# Tuning a nanobody against a RelE/StbE toxin

The target is a bacterial mRNA interferase of the RelE/StbE family, the toxin of a type II toxin-antitoxin system. The site on it combines a helical surface, where charged and hydrophobic side chains mix, with the neighbouring N-terminal strand.

Target sequence: MREVIITSSFKKDYKRLKRSARYNMDELQKVVEQLSISILPLAQKYRDHSLTGNLNYCRECHIRPDWLFIYRLDENDLVLVRTGSHSDLSNLQNG

Starting nanobody, 113 residues: EVQLVESGGGVVQPGGSLRLSCVASRILNVFSDMAWYRQTPGNQRDWLATITRLGLTAYADSVKGRFTVSRDNAKNTVYLQMNSLRPEDTALYYCRDTLYNYWGQGTLVTVSS

In silico complex, binder last:
């Protein structure tokens, strides 16, 4: 079981996507809950993988093909970092 | 501000059952998992069980199979059903909002012959 930490950037991303009619936020909620309670690994469809560079120690998964969720996971914490389309997150390089 | 209030503690014989409740003063954040802990004098609080908003659960090995966590989101309430109670289950039981780290005041459970 992990402590969930929500970054200010994730809050902004979440609110933006929630206001859009294009996103079912329960799909993100399911993934966050699986991570928080340590039901791992995530299903292969999420294409979960490590990031490098500036986002070292972060992971990225795909809620949908163009819906990314970036998080950090350690023994005690789950940090919600960013979420959005590839375009929304294009200023996040491998660092 | 969220207040959490536990209830349902009491005195029970070994092998008995109790159901604890934890009522939140308002609707919790969608990312708030709710957890149950217990504490004996002189010791740290021990994690027992967690339930997510969508109903996923996890349990400590010491209580798995004997304790069941559940929630009623409409009532802002989380429950801990405790079966097959043992004297070592005697403790002060707390609920916790794990996102914002809100704690209740605790409810005392005493298991004695």
């Amino acid at each position: 079981m992990r402590e969930v930490i929500i970054t200010s950037s994730f809050k902004k991303d979440y609110k933006r996507l929630k206001r859009s009619a294009r996103y079912n936020m329960d799909e993100l909620q399911k993934v966050v809950e699986q991570l928080s309670i340590s039901i791992l690994p995530l299903a292969q469809k999420y294409r979960d993988h490590s990031l490098t560079g500036n986002l070292n120690y972060c992971r990225e998964c795909h809620i949908r093909p163009d819906w990314l969720f970036i998080y950090r996971l350690d023994e005690n914490d789950l940090v919600l970092v960013r979420t959005g389309s590839h375009s929304d997150l294009s200023n996040l390089q491998n660092g | 501000e969220v207040q959490l209030v536990e209830s349902g503690g009491g005195v029970v014989q070994p092998g008995g059952s109790l159901r604890l409740s934890c009522v939140a003063s308002r609707i919790l954040n969608v990312f708030s998992d709710m957890a149950w802990y217990r504490q004996t004098p002189g010791n740290q609080r021990d994690w027992l069980a967690t339930i997510t908003r969508l109903g996923l659960t996890a349990y400590a090995d010491s209580v798995k199979g004997r304790f069941t966590v559940s929630r009623d989101n409409a009532k802002n309430t989380v429950y801990l059903q405790m079966n097959s109670l043992r004297p070592e289950d005697t403790a002060l039981y707390y609920c916790r909002d794990t996102l914002y780290n809100y704690w209740g005041q605790g409810t005392l459970v005493t298991v004695s012959s």

Every structure and binding outcome here is a computed prediction, not a measurement. Numbering is sequential along each chain and follows no antibody scheme.

At the start, the nanobody's CDR1 loop sets F31 among target I6, F10, Y14, Q29, V32 and L80. CDR2 lies around target E33, while CDR3 meets the strand, where binder R96 forms a salt bridge with target E3. Each round mutates the best nanobody so far, called the reference.

## Round 1: N29G+L56F+A58G

In CDR2, L56 rests against target E33, Q34, I37 and I39, while A58 grazes I37. CDR1's N29 brushes target I6. The prediction: a much worse binder. No reliable pose emerges. Phenylalanine may be too bulky, and the glycines may loosen the loops.

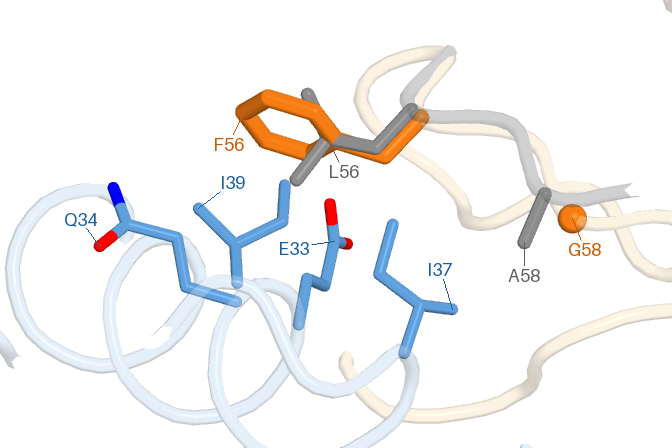
L56F+A58G, with old side chains gray, new ones orange, and target E33, Q34, I37 and I39 blue. These views use one predicted model apiece and draw its polar contacts as dashes; the description keeps to bonds found in a majority of the models.

## Round 2: T52I+L99F

CDR2's T52 hydrogen-bonds to target E33 and touches I37, while CDR3's L99 covers target V4 and I6. In silico, the pair should sharply lower affinity. The binder's placement is uncertain, but isoleucine lacks threonine's hydroxyl, a plausible cost.

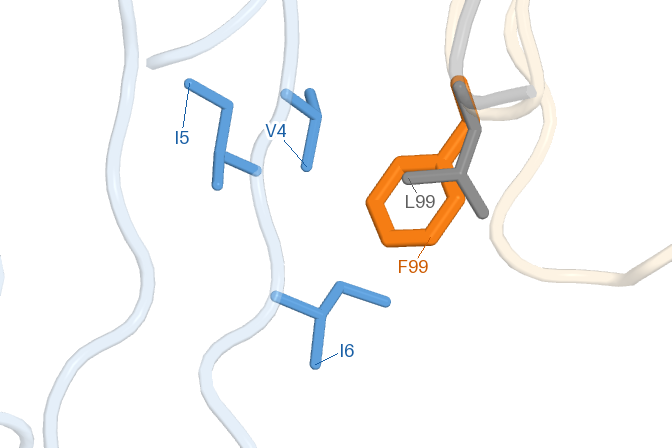
L99F overlaid on the reference pose, beside target V4, I5 and I6.

## Round 3: R53Q+L56V+L99I

CDR2's R53 makes a backbone hydrogen bond to target E33, and L56 and L99 cover the target's helix and strand respectively. The predicted effect on binding is strongly negative. No dependable complex forms, perhaps because the beta-branched replacements fit less well than leucine.

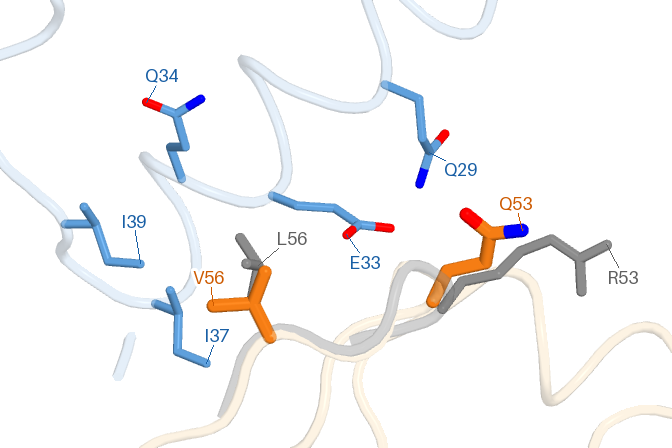
R53Q+L56V overlaid on the reference pose, near target Q29, E33, Q34, I37 and I39.

## Round 4: R53F+L56F+L99I

The same binder positions change, now with aromatic rings at the two that contact target E33. Our screen predicts much weaker binding. There is no trustworthy pose to inspect, though recurring changes at 56 and 99 make those leucines suspects.

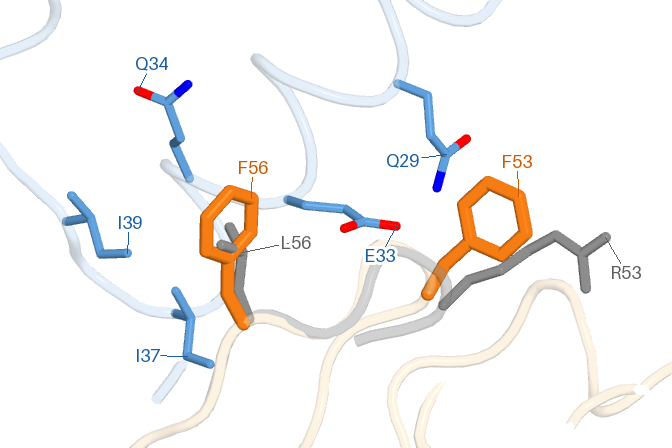
R53F+L56F overlaid on the reference pose, near target Q29, E33, Q34, I37 and I39.

## Round 5: T50N+L54R+T57E

Within CDR2, T50 touches target M1, L54 lies across target Q29, K30 and E33, and T57 skims target I37. Under this variant, interaction is expected to be heavily disfavoured. The pose is unresolved, so contacts cannot identify the cause.

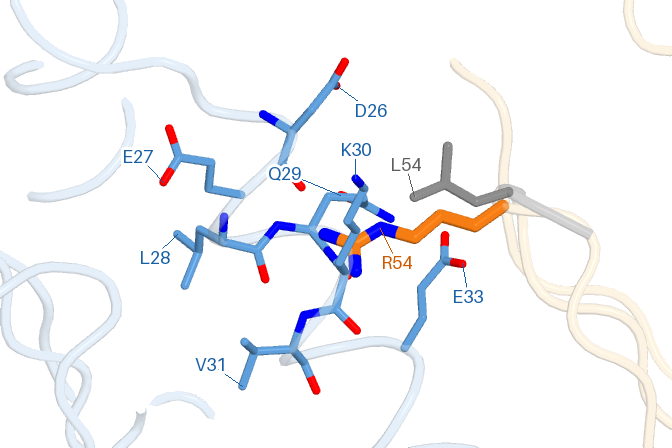
L54R overlaid on the reference pose, near target D26, Q29, K30 and E33.

## Round 6: N29Y+V30S+T50M

CDR1's V30 hydrogen-bonds through its backbone to target Q29, while N29 brushes target I6 and T50 meets target M1. The computed verdict: a far worse binder. It finds no clear placement, possibly because larger side chains at 29 and 50 crowd their surroundings.

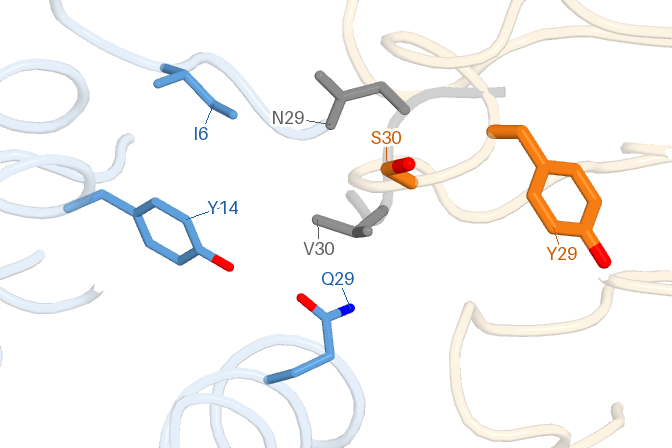
N29Y+V30S with target I6, Y14 and Q29.

## Round 7: D33L+T98S+N101R

Binder D33, in CDR1, hydrogen-bonds to target S36. In CDR3, T98 grazes target E3 and N101 has no consistent partner. In silico, these mutations should raise affinity, and the variant becomes the reference.

L33 now nestles against target V4 and S36, S98 makes a backbone-to-backbone hydrogen bond with target V4, and R101 skims target E3 and I5. A closer fit to the strand may explain the gain, though no single mutation can take credit.

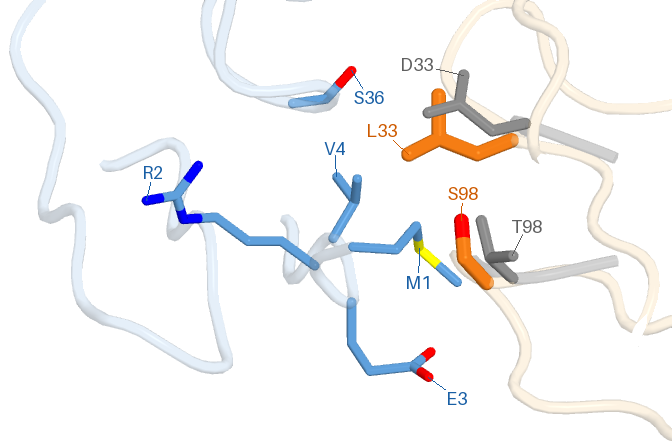
D33L+T98S with target M1, R2, E3, V4 and S36.

## Round 8: L54I+L99F

L54 spans target Q29, K30 and E33, and L99 covers target V4 and I6. The modelled effect on binding is strongly negative.

I54 loses target Q29, both F99 and binder L33 lose target V4, and framework W47 leaves target M1. Binder L33 and A35 pick up M1, and R101 forms a salt bridge with target E3, but these gains apparently cannot replace the original packing. Shape seems to matter even among hydrophobic side chains.

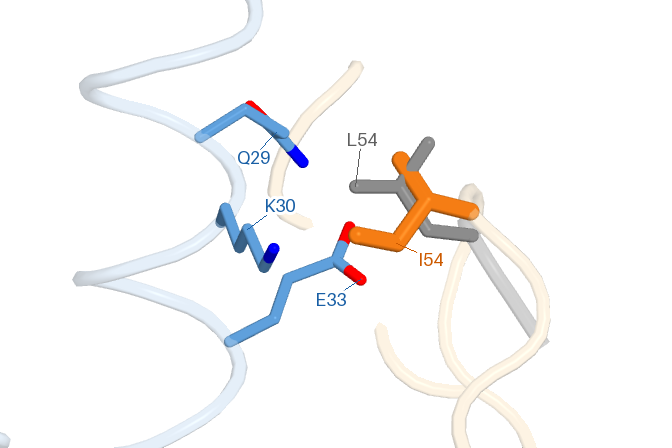
L54I with target Q29, K30 and E33.

## Round 9: L33M+L54I+T57S+L99N

Binder L33 and L99 both touch target V4, L54 lies on the target helix, and T57 grazes target I37. Our screen predicts greatly weakened binding. No convincing pose results; placing polar asparagine over a hydrophobic patch is one likely cost.

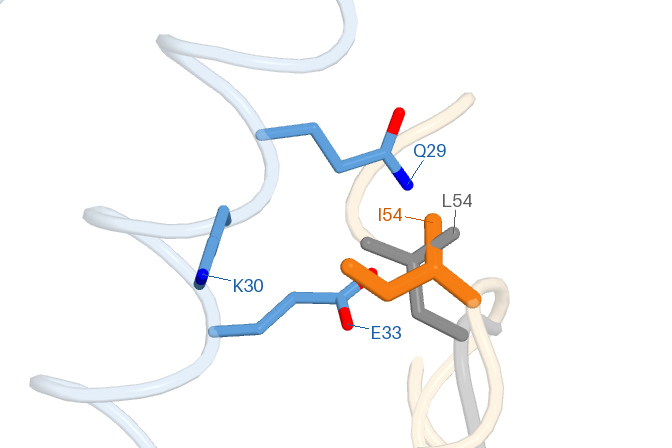
L54I beside target Q29, K30 and E33.

## Round 10: L33N+R53F+L54R+R101D

In the reference, L33 touches target V4 and S36, and R53 touches target Q29 and forms a salt bridge with D26. L54 spans target Q29, K30 and E33, while R101 skims the strand. Under this variant, interaction is predicted to be favoured, making it the new reference.

N33 hydrogen-bonds to target S36, F53 keeps the backbone bond to target E33, and D101 has no lasting contact. R54 retains leucine's contacts, adding salt bridges to target D26 and E33 and a hydrogen bond to Q29. Its long, positively charged side chain plausibly suits this acidic patch, though round 5 shows that L54R guarantees nothing.

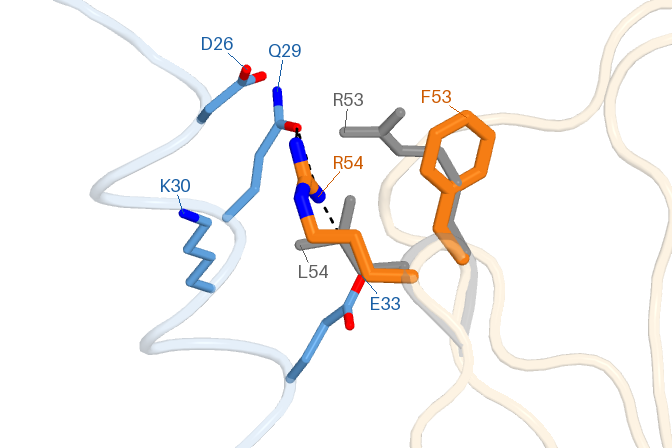
R53F+L54R with target D26, Q29, K30 and E33.

## Round 11: V30Y+T52R+R54D

V30 leans on target Q29, T52 hydrogen-bonds to target E33, and R54 pairs with target D26 and E33. The prediction: a much worse binder. The pose is unreliable, but aspartate probably repels those acids, and arginine may not fit threonine's space.

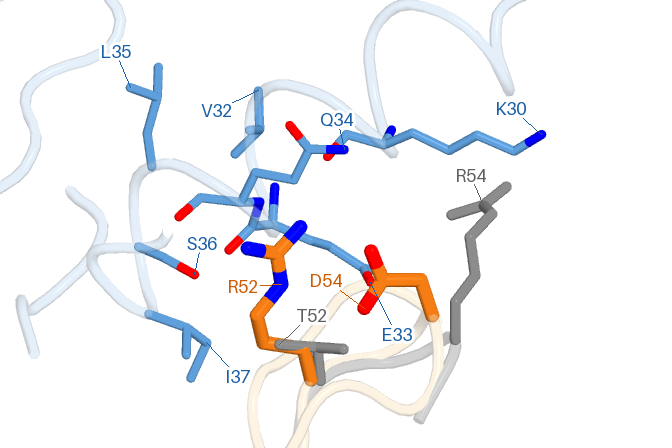
T52R+R54D overlaid on the reference pose, near target K30, E33, S36 and I37.

## Round 12: T52S+F53D+T57V

T52 and the F53 backbone both hydrogen-bond to target E33. T52 also touches target I37, which T57 only brushes. In silico, this set should lower affinity substantially.

S52 holds target E33 but loses I37, and V57 makes no steady contact. D53 bonds to target Q29 instead of E33, while R54 loses target D26 and its own backbone bond to E33. An added negative charge beside an acidic surface may displace the loop.

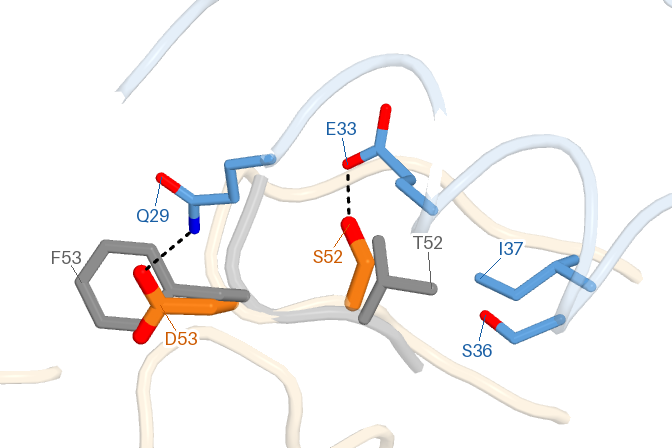
T52S+F53D with target Q29, E33, S36 and I37.

## Round 13: F53H+R54L

Both binder residues make backbone bonds to target E33, and R54 has salt bridges to target D26 and E33. The computed effect on binding is positive, and this variant takes over as the reference.

H53 and L54 keep the backbone bonds, with L54 covering target Q29, K30 and E33. V30 regains its backbone bond to target Q29, lost in round 10. L56 shifts from target I39 to I37, which binder T50 and T52 release. The salt bridges thus appear dispensable, although the contacts do not clearly explain the gain.

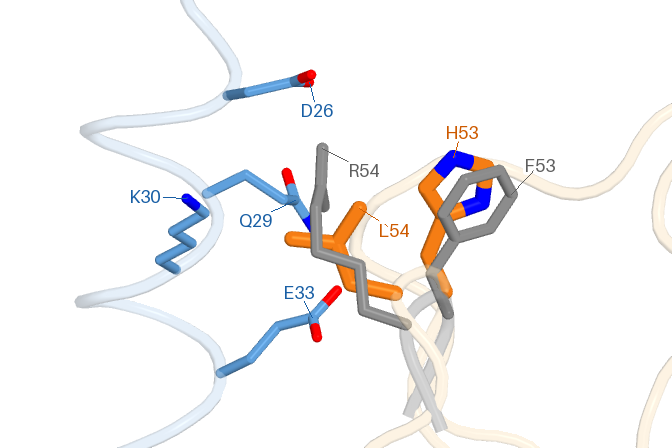
F53H+R54L with target D26, Q29, K30 and E33.

## Round 14: V30P+N33P

In CDR1, the V30 backbone hydrogen-bonds to target Q29, and N33 bonds to target S36. Our screen predicts far weaker binding. No credible pose remains. Proline lacks a backbone NH and restricts the chain, so it may remove bonds and distort the loop.

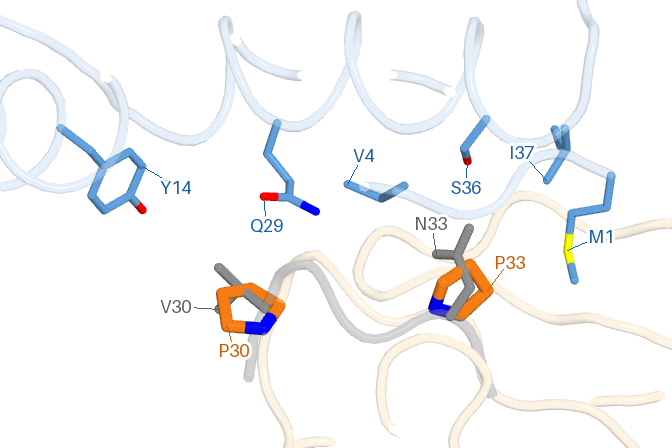
V30P+N33P with target M1, V4, Y14, Q29, S36 and I37.

## Round 15: F31Y+T50E

F31 fills the largely hydrophobic pocket around target F10, V32 and L80, and T50 touches target M1. Under this variant, interaction is expected to be strongly disfavoured. The placement is uncertain, but burying a hydroxyl and setting a charge against methionine could both be costly.

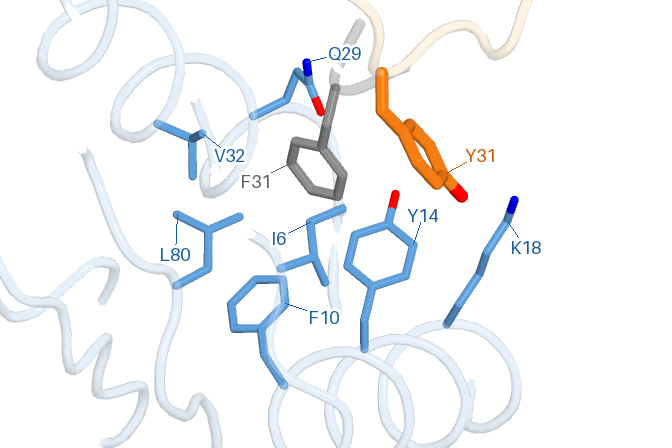
F31Y overlaid on the reference pose, among target I6, F10, Y14, K18, Q29, V32 and L80.

## Round 16: F31Y+L99N

F31 occupies that same pocket, sharing target I6 with binder L99, which also covers target V4. The modelled result: a far worse binder. Again no pose is dependable, plausibly because both mutations bring polar groups onto hydrophobic surface.

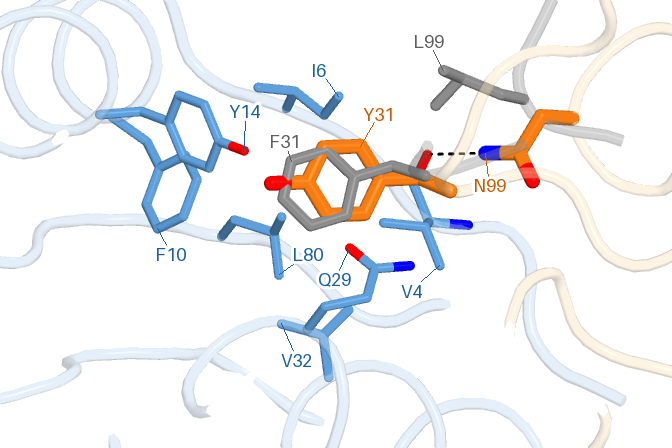
F31Y+L99N with target V4, I6, F10, Y14, Q29, V32 and L80.

## The resulting design: D33N+R53H+T98S+N101D

The round 13 variant is the best overall. It has a confidently modelled interface and is predicted to bind far better than the starting nanobody.

Final sequence: EVQLVESGGGVVQPGGSLRLSCVASRILNVFSNMAWYRQTPGNQRDWLATITHLGLTAYADSVKGRFTVSRDNAKNTVYLQMNSLRPEDTALYYCRDSLYDYWGQGTLVTVSS

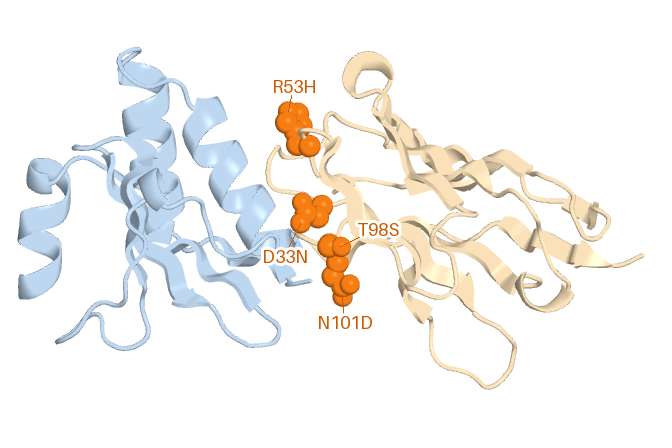
The final complex, with the target pale blue, the binder pale orange, and side chains that differ from the start as orange spheres.

## What this target wants

Mutations always come in groups here, so preferences at single positions are inferences. The predictions favour keeping the binder's hydrophobic anchors: F31 in the pocket, L99 on target V4 and I6, and L56 along the helix. Binder W47 and T50 cover target M1, and R96 pairs with target E3.

They also favour a CDR2 that grips target E33 through the small, hydroxyl-bearing T52 and the backbones of 53 and 54. Position 53 accommodates arginine, phenylalanine or histidine, while 54 suits leucine or arginine, both able to reach target Q29. Binder position 33 can meet target S36 by hydrogen bonding or packing, with asparagine in the best design.

The predictions disfavour variants with acids at binder 53 or 54, prolines in CDR1, added polarity at 31 or 99, or replacements for T50 and T52. Even hydrophobic swaps for the leucines at 54, 56 and 99 appear only in designs predicted to bind much worse.